The starting design is a nanobody set against dual specificity protein phosphatase 23-like isoform X2, from scallops (Pectinidae), and it reaches a largely helical face with all three CDR loops. Every structure and binding effect here comes from computation, not measurement. Numbering runs sequentially along each chain, not by an antibody scheme.

Target: MSSPSLLLFVCLFSTTVGDALKSKMPKNFSWVVDSQVCAMGFPGSPENMLYLLENNVRYLVSLTAERQPSVSDFPEITVLPITVLDFTPPTLEQIDQCLDIIDKALQEGKAAGLHCAHGKGRTGTVLACYFIREFCMEPQRALDQIRMYRPGSVETKEQEEVIFEYANYVKEKHKQDCENK

Starting nanobody: QVQLQESGGGTVQPGGSLKLSCSAAPEITKRVLFMGWFRQAPGQEREFVAGIELLFGGPYYADSVKGRFTISRDNAMNAVYLQMNSVKAEDTAVYYCAAGRRVRGRGSAENVNYWGQGTQVTVSS

This is the structural model for those sequences.
Amino acid sequence: MSSPSLLLFVCLFSTTVGDALKSKMPKNFSWVVDSQVCAMGFPGSPENMLYLLENNVRYLVSLTAERQPSVSDFPEITVLPITVLDFTPPTLEQIDQCLDIIDKALQEGKAAGLHCAHGKGRTGTVLACYFIREFCMEPQRALDQIRMYRPGSVETKEQEEVIFEYANYVKEKHKQDCENK
Amino acid sequence: QVQLQESGGGTVQPGGSLKLSCSAAPEITKRVLFMGWFRQAPGQEREFVAGIELLFGGPYYADSVKGRFTISRDNAMNAVYLQMNSVKAEDTAVYYCAAGRRVRGRGSAENVNYWGQGTQVTVSS
Repeated sequence: MSSPSLLLFVCLFSTTVGDALKSKMPKNFSWVVDSQVCAMGFPGSPENMLYLLENNVRYLVSLTAERQPSVSDFPEITVLPITVLDFTPPTLEQIDQCLDIIDKALQEGKAAGLHCAHGKGRTGTVLACYFIREFCMEPQRALDQIRMYRPGSVETKEQEEVIFEYANYVKEKHKQDCENK
Repeated sequence: QVQLQESGGGTVQPGGSLKLSCSAAPEITKRVLFMGWFRQAPGQEREFVAGIELLFGGPYYADSVKGRFTISRDNAMNAVYLQMNSVKAEDTAVYYCAAGRRVRGRGSAENVNYWGQGTQVTVSS
């Protein structure tokens, strides 16, 4: 498969698989649930992908409509496009899709990441909804929490509004999953 | 190997007190979002007793134990504790330490990812 001459040339060109790359944290990267769920701006480089792989981020929800990250050299990372126009809210169905991807990653013992262009508006909106669904938060608390963790999150009034819509949308499941009775 | 380890079970008189401990392997505490206790009396299904959310929330309790049991944690020791006060005959059960990766549904045994081996609590005169 790989040839001996490729291995020989690596010292000269720094192109050995894995050994030539140094991982680099994507811009605006942080964990919102440690070792499980992270957020970031657009991860545009192979060094960014290596960082994700090293941190067990095997599912990456890509919210950018305007461009997609390249992961051809990293088949271990599954990129799932759920594209949302910049400065607009995701739909309730798109939020469900994003949260289901997080569920799948965690069920497999892997971490999930979400990104948009800057990791603030679209990404923050989805993650506030994750706090509502997974951590039983009221929508205002979820909004405040993501903004505390990631300053500048949820950039438009329409993005804020969909967080409150989402809370209403999941209201019956929230009662069953979160209330002691 | 051993992911959750209970201790502190035993025999106690009605109205008395007992403290259960559960220690967790460090790799487990990095992955879980709640720890807590379920119990199983003979011929019964496992039922939720008390839990503690590890990230955003705190203690939560089954109605049957509210005001009598207190759950607490020690992050330095990777441990949770169940202080059982004013115990009743119906508290007799095997108590299982439990930990899970999800906060929603945390009162259901179906959402527990890690179980301890159990420790017997017997309330008798």

The binder's Leu33 in CDR1, Leu55 and Phe56 in CDR2, and Val103 in CDR3 gather around the target's Phe135. Nearby, CDR3's Arg102 and Arg104 form salt bridges with the target's Asp103 and Glu134, and Arg104 also reaches Asp177. Each variant is compared with the parent sequence, the best design up to that point.

Swapping phenylalanine 56 to serine yields a binder predicted to grip the target far less firmly. The ring lies against the target's Phe131, Phe135, Met137, Gln145 and Tyr149. A small hydroxyl side chain presumably cannot cover this mostly hydrophobic patch, and the variant finds no reliable placement.

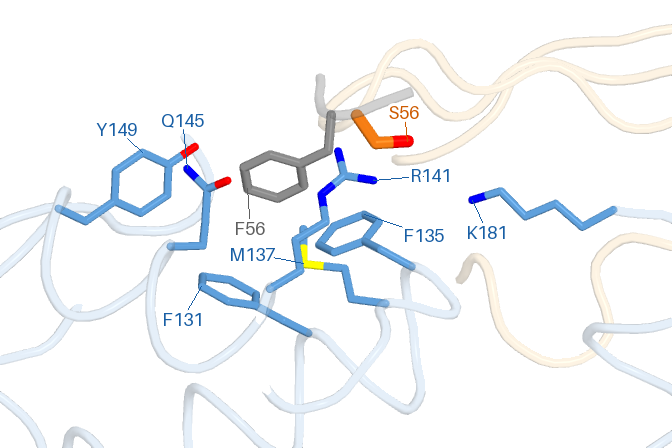
Phenylalanine 56 to serine near the target's Phe131, Phe135 and Tyr149, with the old side chain gray, the new one orange and target residues blue. Dashes in these pictures mark polar contacts in a single prediction; the discussion ignores those that don't recur across predictions.

Applied to the parent sequence, valine 32 to threonine is predicted to favor binding. The valine only grazes the target's Gln36, and threonine, similar in shape but polar, makes no lasting contact. The benefit may be indirect, since neighboring Arg31 now hydrogen-bonds to the backbone of the target's Ser35 and rests against Gly109. Thr32 is carried forward.

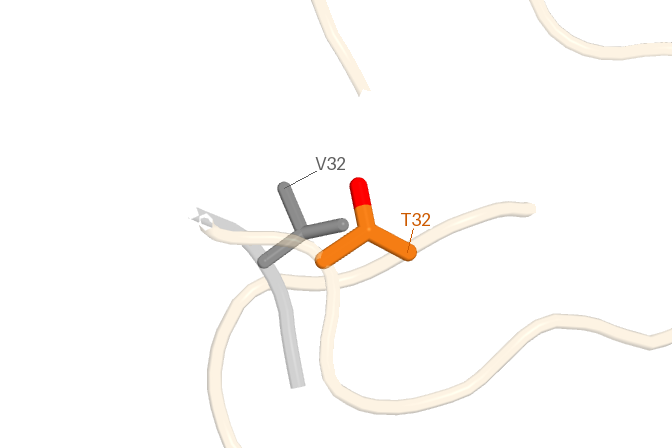
Valine 32 to threonine, with no target residue near enough to draw.

With phenylalanine 56 to proline and tyrosine 60 to arginine, the modelled grip is much looser than before. The aromatic contacts at 56 and Tyr60's contact with the target's Asn180 give way to an uncertain pose. Proline offers little reach and constrains the backbone, though the two swaps cannot be separated here.

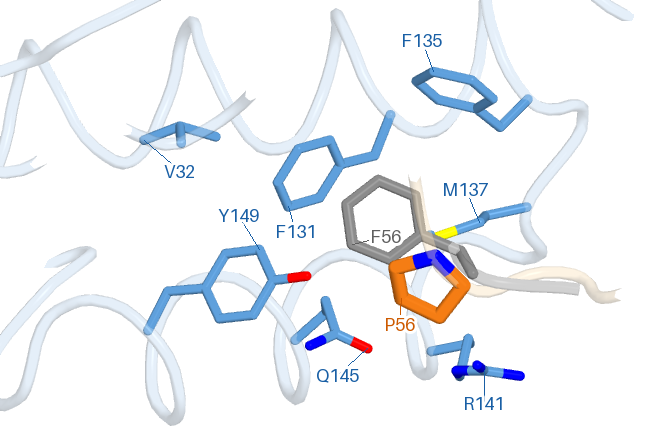
Phenylalanine 56 to proline, beside the target's Phe131, Phe135 and Tyr149.

The computed effect of tyrosine 60 to leucine with arginine 102 to histidine is detrimental. Leu60 still meets the target's Asn180. His102 touches the target's Asp103 and hydrogen-bonds to Glu134, where arginine made a salt bridge. A mostly neutral histidine may suit this acidic spot less well, but either swap could be responsible.

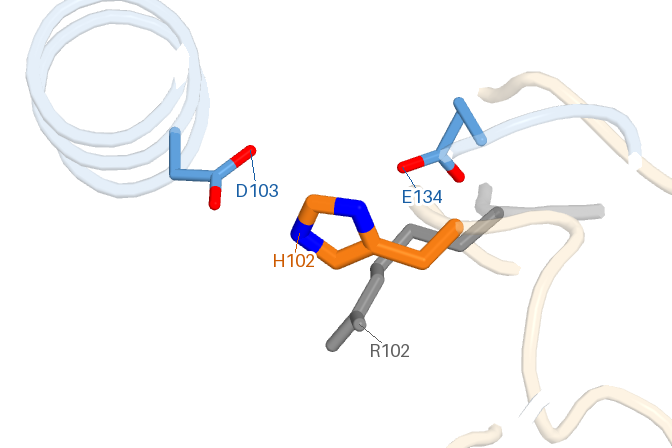
Arginine 102 to histidine, with the target's Asp103 and Glu134.

Following phenylalanine 56 to valine, the binder is expected to hold the target far less tightly. No dependable pose emerges. Valine is hydrophobic but short, which suggests that the patch between the target's Phe131 and Tyr149 needs size as well as nonpolar character.

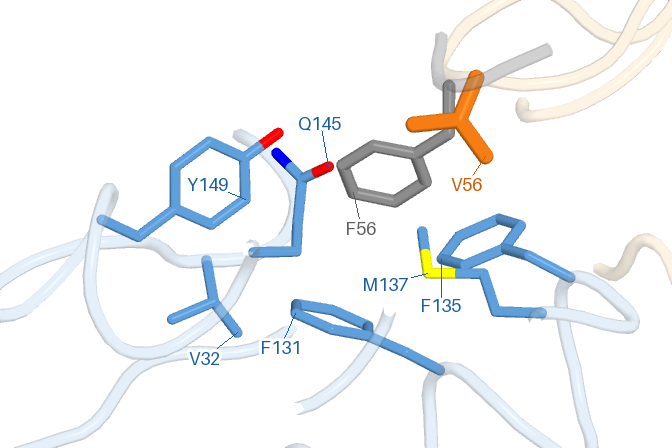
Phenylalanine 56 to valine, among the target's Phe131, Phe135, Met137 and Tyr149.

Compared with the parent sequence, the binder carrying leucine 55 to glutamine and glycine 107 to tyrosine shows a predicted gain in affinity. Gln55 keeps leucine's contacts with the target's Val33 and Phe135, while its amide adds hydrogen bonds to Tyr149 and the backbone of Val32 and Asp34. Tyr107 hydrogen-bonds to the target's Asp177, where glycine had no stable contact. The binder's Leu33 also gains the target's Leu106 and Glu134. Either swap could supply the gain, and both are carried forward.

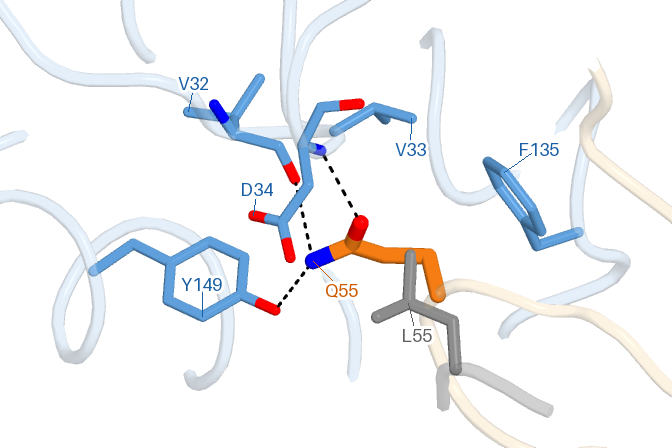
Leucine 55 to glutamine, with the target's Val32, Val33, Asp34, Phe135 and Tyr149.

Threonine 29 to isoleucine gives a binder expected to grip less firmly. Both side chains merely brush the target's Gln36, so local contacts do not explain the loss. Farther off, the binder's Leu33 leaves the target's Leu106, and its Glu53 and Tyr60 lose the target's Lys181, hinting at a shifted fit.

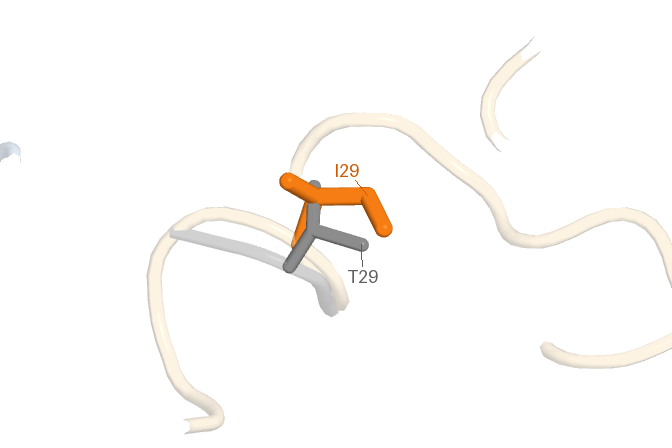
Threonine 29 to isoleucine, with no target residue in drawing range.

Together, glutamate 53 to aspartate and glycine 58 to asparagine are about neutral for predicted binding. The shorter acid still lies against the target's Phe135 but loses the salt bridge to Lys181, while Asn58 just skims Phe135. The parent sequence stays.

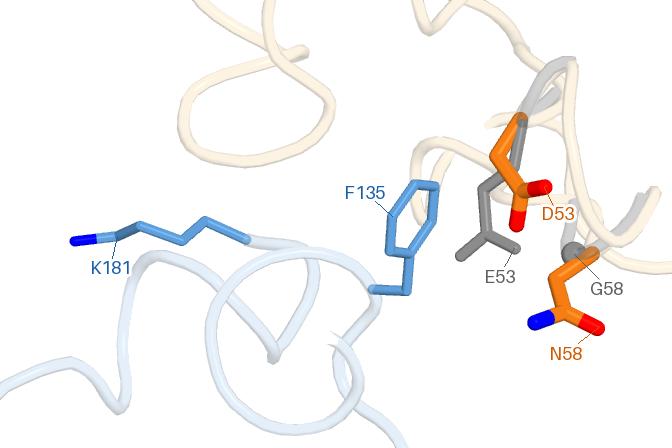
Glutamate 53 to aspartate and glycine 58 to asparagine, near the target's Phe135 and Lys181.

The variant with threonine 29 to lysine and leucine 33 to proline has a far looser computed grip. Its placement is unresolved. Thr29 is peripheral, whereas Leu33 nestles against the target's Leu106, Glu134 and Phe135. Proline could remove that packing and distort CDR1, although the lysine may contribute too.

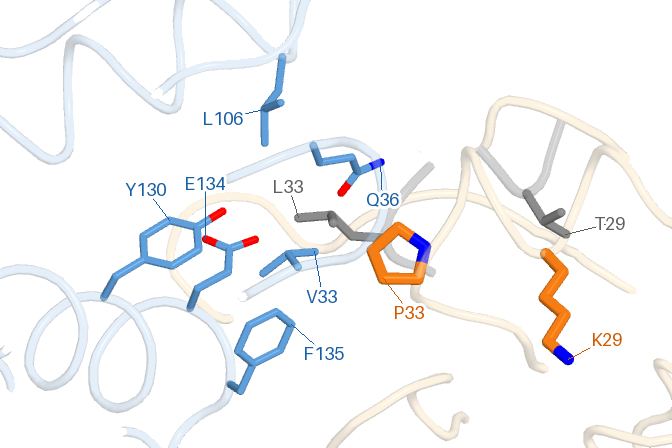
Leucine 33 to proline and threonine 29 to lysine, with the target's Leu106, Glu134 and Phe135.

The predicted effect of glutamate 53 to aspartate alone is essentially neutral. Contact with the target's Phe135 persists, while the salt bridge to its Lys181 goes, as does the binder's Tyr60 contact with that lysine. These links appear dispensable, and the parent sequence is kept.

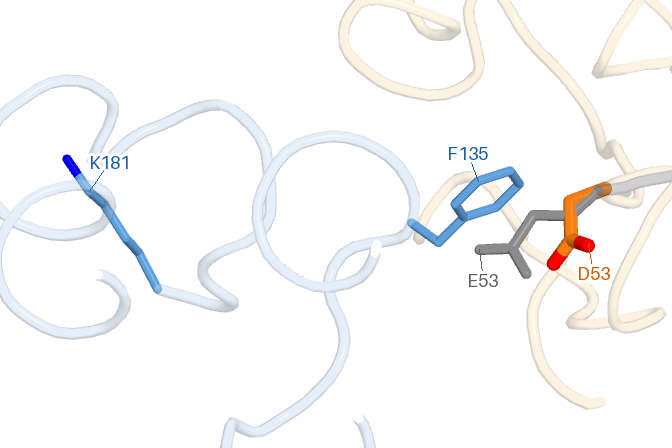
Glutamate 53 to aspartate, beside the target's Phe135 and Lys181.

After phenylalanine 56 to valine and tyrosine 60 to arginine, the nanobody is predicted to bind much less tightly. Val56 reaches the target's Phe131, Phe135 and Met137 but falls short of Gln145 and Tyr149, and neighboring Gln55 loses its hydrogen bonds to the target's Val32 and Tyr149. Arg60 gives up the target's Lys181 and only grazes Phe135. Valine's earlier result makes position 56 the likelier cause.

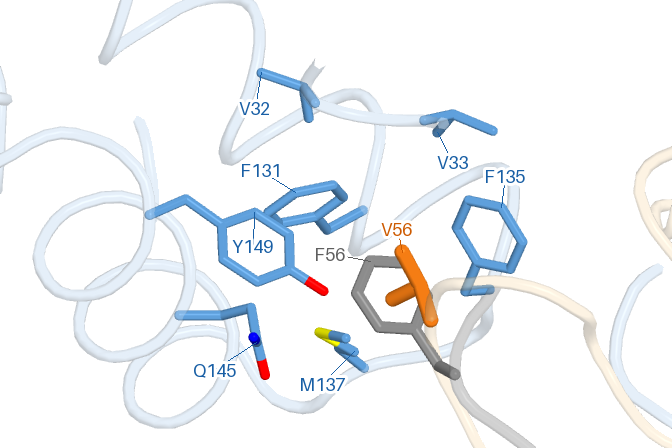
Phenylalanine 56 to valine, with the target's Phe131, Phe135, Met137, Gln145 and Tyr149.

The binder carrying threonine 29 to glycine and arginine 106 to threonine shows little change in computed affinity. Neither new residue holds a target contact, and Arg106's hydrogen bond to the backbone of the target's Asp177 disappears. The binder's Leu33 moves from its usual partners to the target's Gln36, while its Phe48 and Arg101 pick up the target's Asn180 and Leu106, respectively, perhaps compensating. Neither swap is kept.

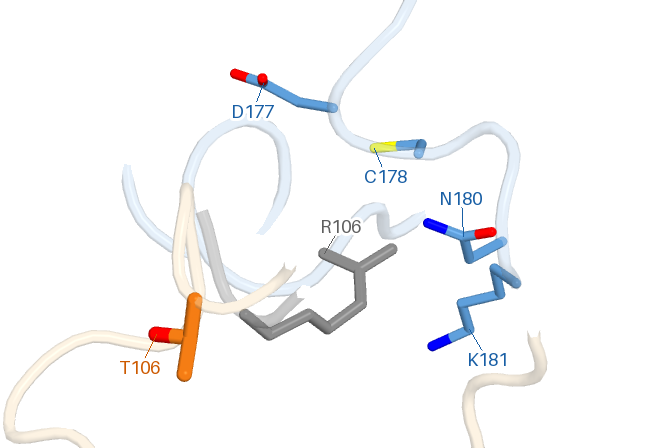
Arginine 106 to threonine, near the target's Asp177, Cys178, Asn180 and Lys181.

Proline 59 to threonine yields a binder modelled to grip about as firmly as the parent sequence, which stays. Proline only skims the target's Asn180 and Lys181, and threonine makes no persistent contact, so there is probably little to lose here.

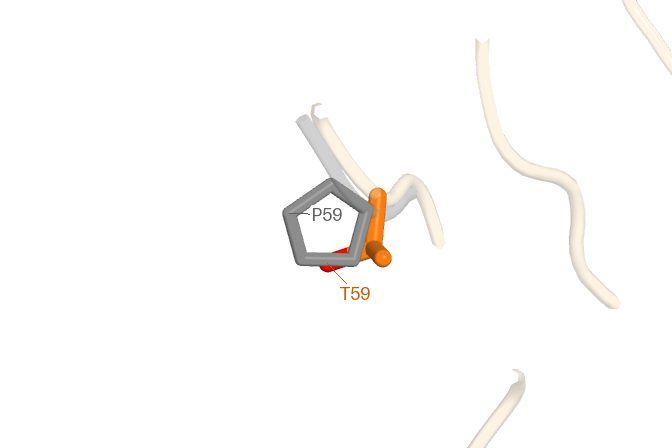
Proline 59 to threonine, with no target residue close enough to show.

Applied to the parent sequence, phenylalanine 56 to glycine strongly disfavors predicted binding. Nothing remains of the side chain that spanned the target's Phe131, Phe135 and Tyr149, and the model cannot place the binder with confidence. The ring evidently acts as an anchor.

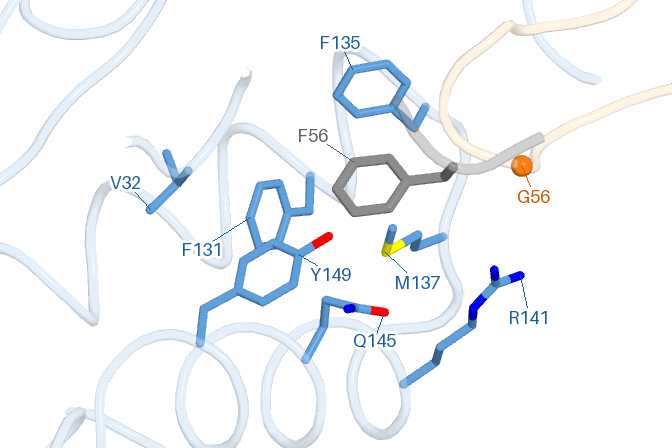
Phenylalanine 56 to glycine, facing the target's Phe131, Phe135, Met137 and Tyr149.

With leucine 33 to phenylalanine and arginine 101 to tyrosine, the expected grip is far looser. Phe33 keeps leucine's partners and adds the target's Val33 and Gln36. Tyr101 lies against the target's Leu106 and Gln107 but lacks arginine's hydrogen bond to the Gln107 backbone, and the binder's Thr32 loses its backbone bond to the target's Gln36. The added rings may crowd this edge, though the contacts do not account for so large a drop.

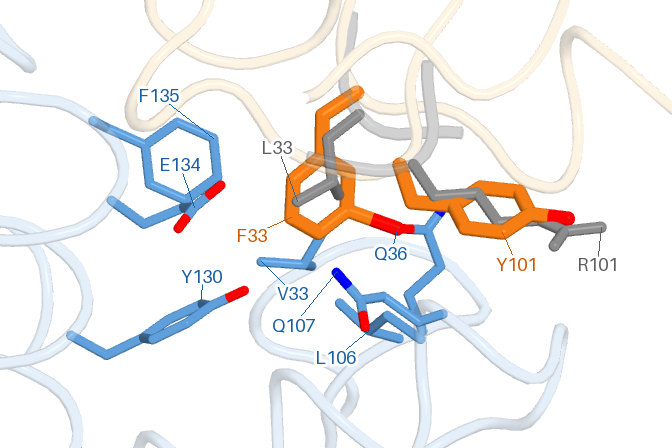
Leucine 33 to phenylalanine and arginine 101 to tyrosine, with the target's Gln36, Leu106, Gln107 and Phe135.

The modelled effect of arginine 31 to serine on binding is unfavorable. Arginine lightly touches the target's Gln36 and Gly109, and serine only Gln36, a difference that explains little. The swap may act indirectly, since the binder's Glu53, Arg104 and Arg106 lose contacts with the target's Lys181, His174 and Asp177, respectively.

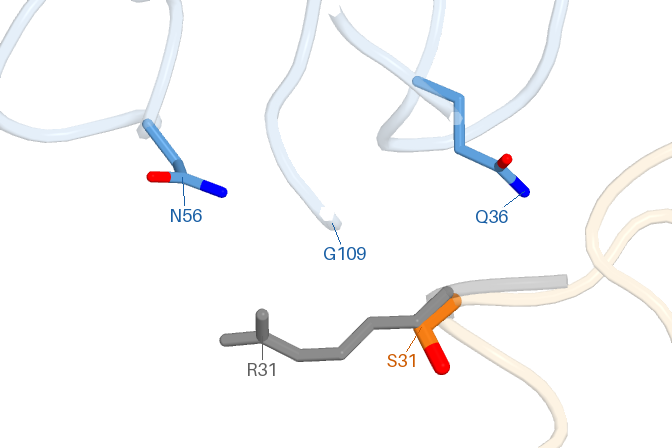
Arginine 31 to serine, near the target's Gln36 and Gly109.

Following glutamate 53 to threonine, the binder is expected to bind less tightly. Threonine keeps the contact with the target's Phe135 and loses the salt bridge to Lys181. Aspartate lost that bridge without penalty, so the cause may be the missing negative charge or threonine's branched shape.

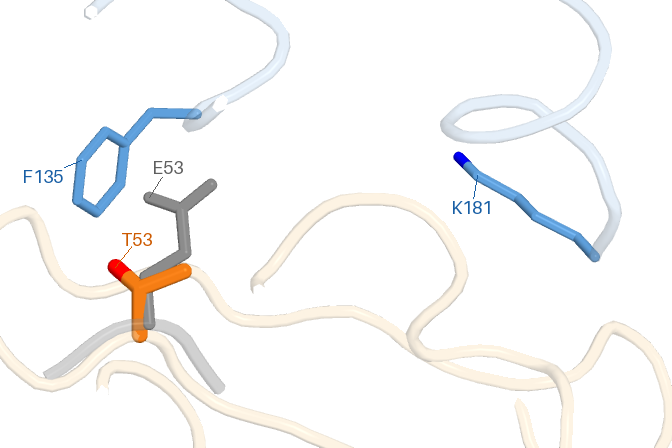
Glutamate 53 to threonine, with the target's Phe135 and Lys181.

The best design overall combines valine 32 to threonine, leucine 55 to glutamine and glycine 107 to tyrosine. It is predicted to bind far better than the start, with a confidently modelled interface.

Final nanobody: QVQLQESGGGTVQPGGSLKLSCSAAPEITKRTLFMGWFRQAPGQEREFVAGIELQFGGPYYADSVKGRFTISRDNAMNAVYLQMNSVKAEDTAVYYCAAGRRVRGRYSAENVNYWGQGTQVTVSS

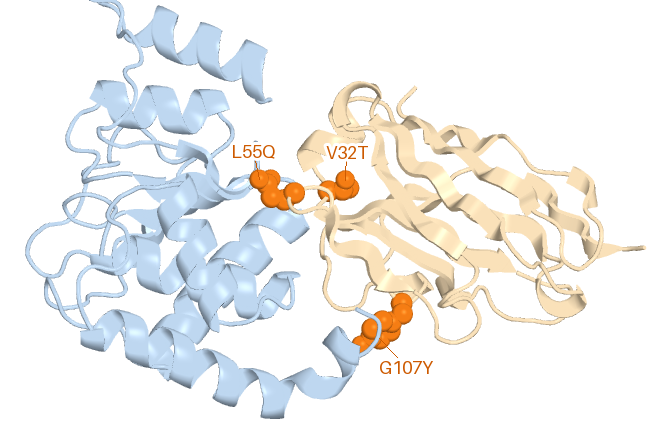
The whole final complex, with the target pale blue, the binder pale orange and the side chains that differ from the start as orange spheres.

Above all, the predictions favor a large aromatic side chain at binder position 56, covering the target's Phe131, Phe135, Met137 and Tyr149. Around it they favor leucine at 33, an acid at 53 and, as a pair, glutamine at 55 and tyrosine at 107 to supply hydrogen bonds. In CDR3, Arg102 and Arg104 complement the target's Asp103, Glu134 and Asp177, although neither was tested alone. At the CDR1 edge, Arg31 and Thr32 are preferred despite slight direct contact, while positions 58, 59 and 106 appear tolerant of the swaps tried. The predictions argue most strongly against shrinking Phe56. They also disfavor isoleucine at 29, threonine at 53 and, on evidence from paired swaps only, proline at 33 or added aromatic bulk at 33 and 101.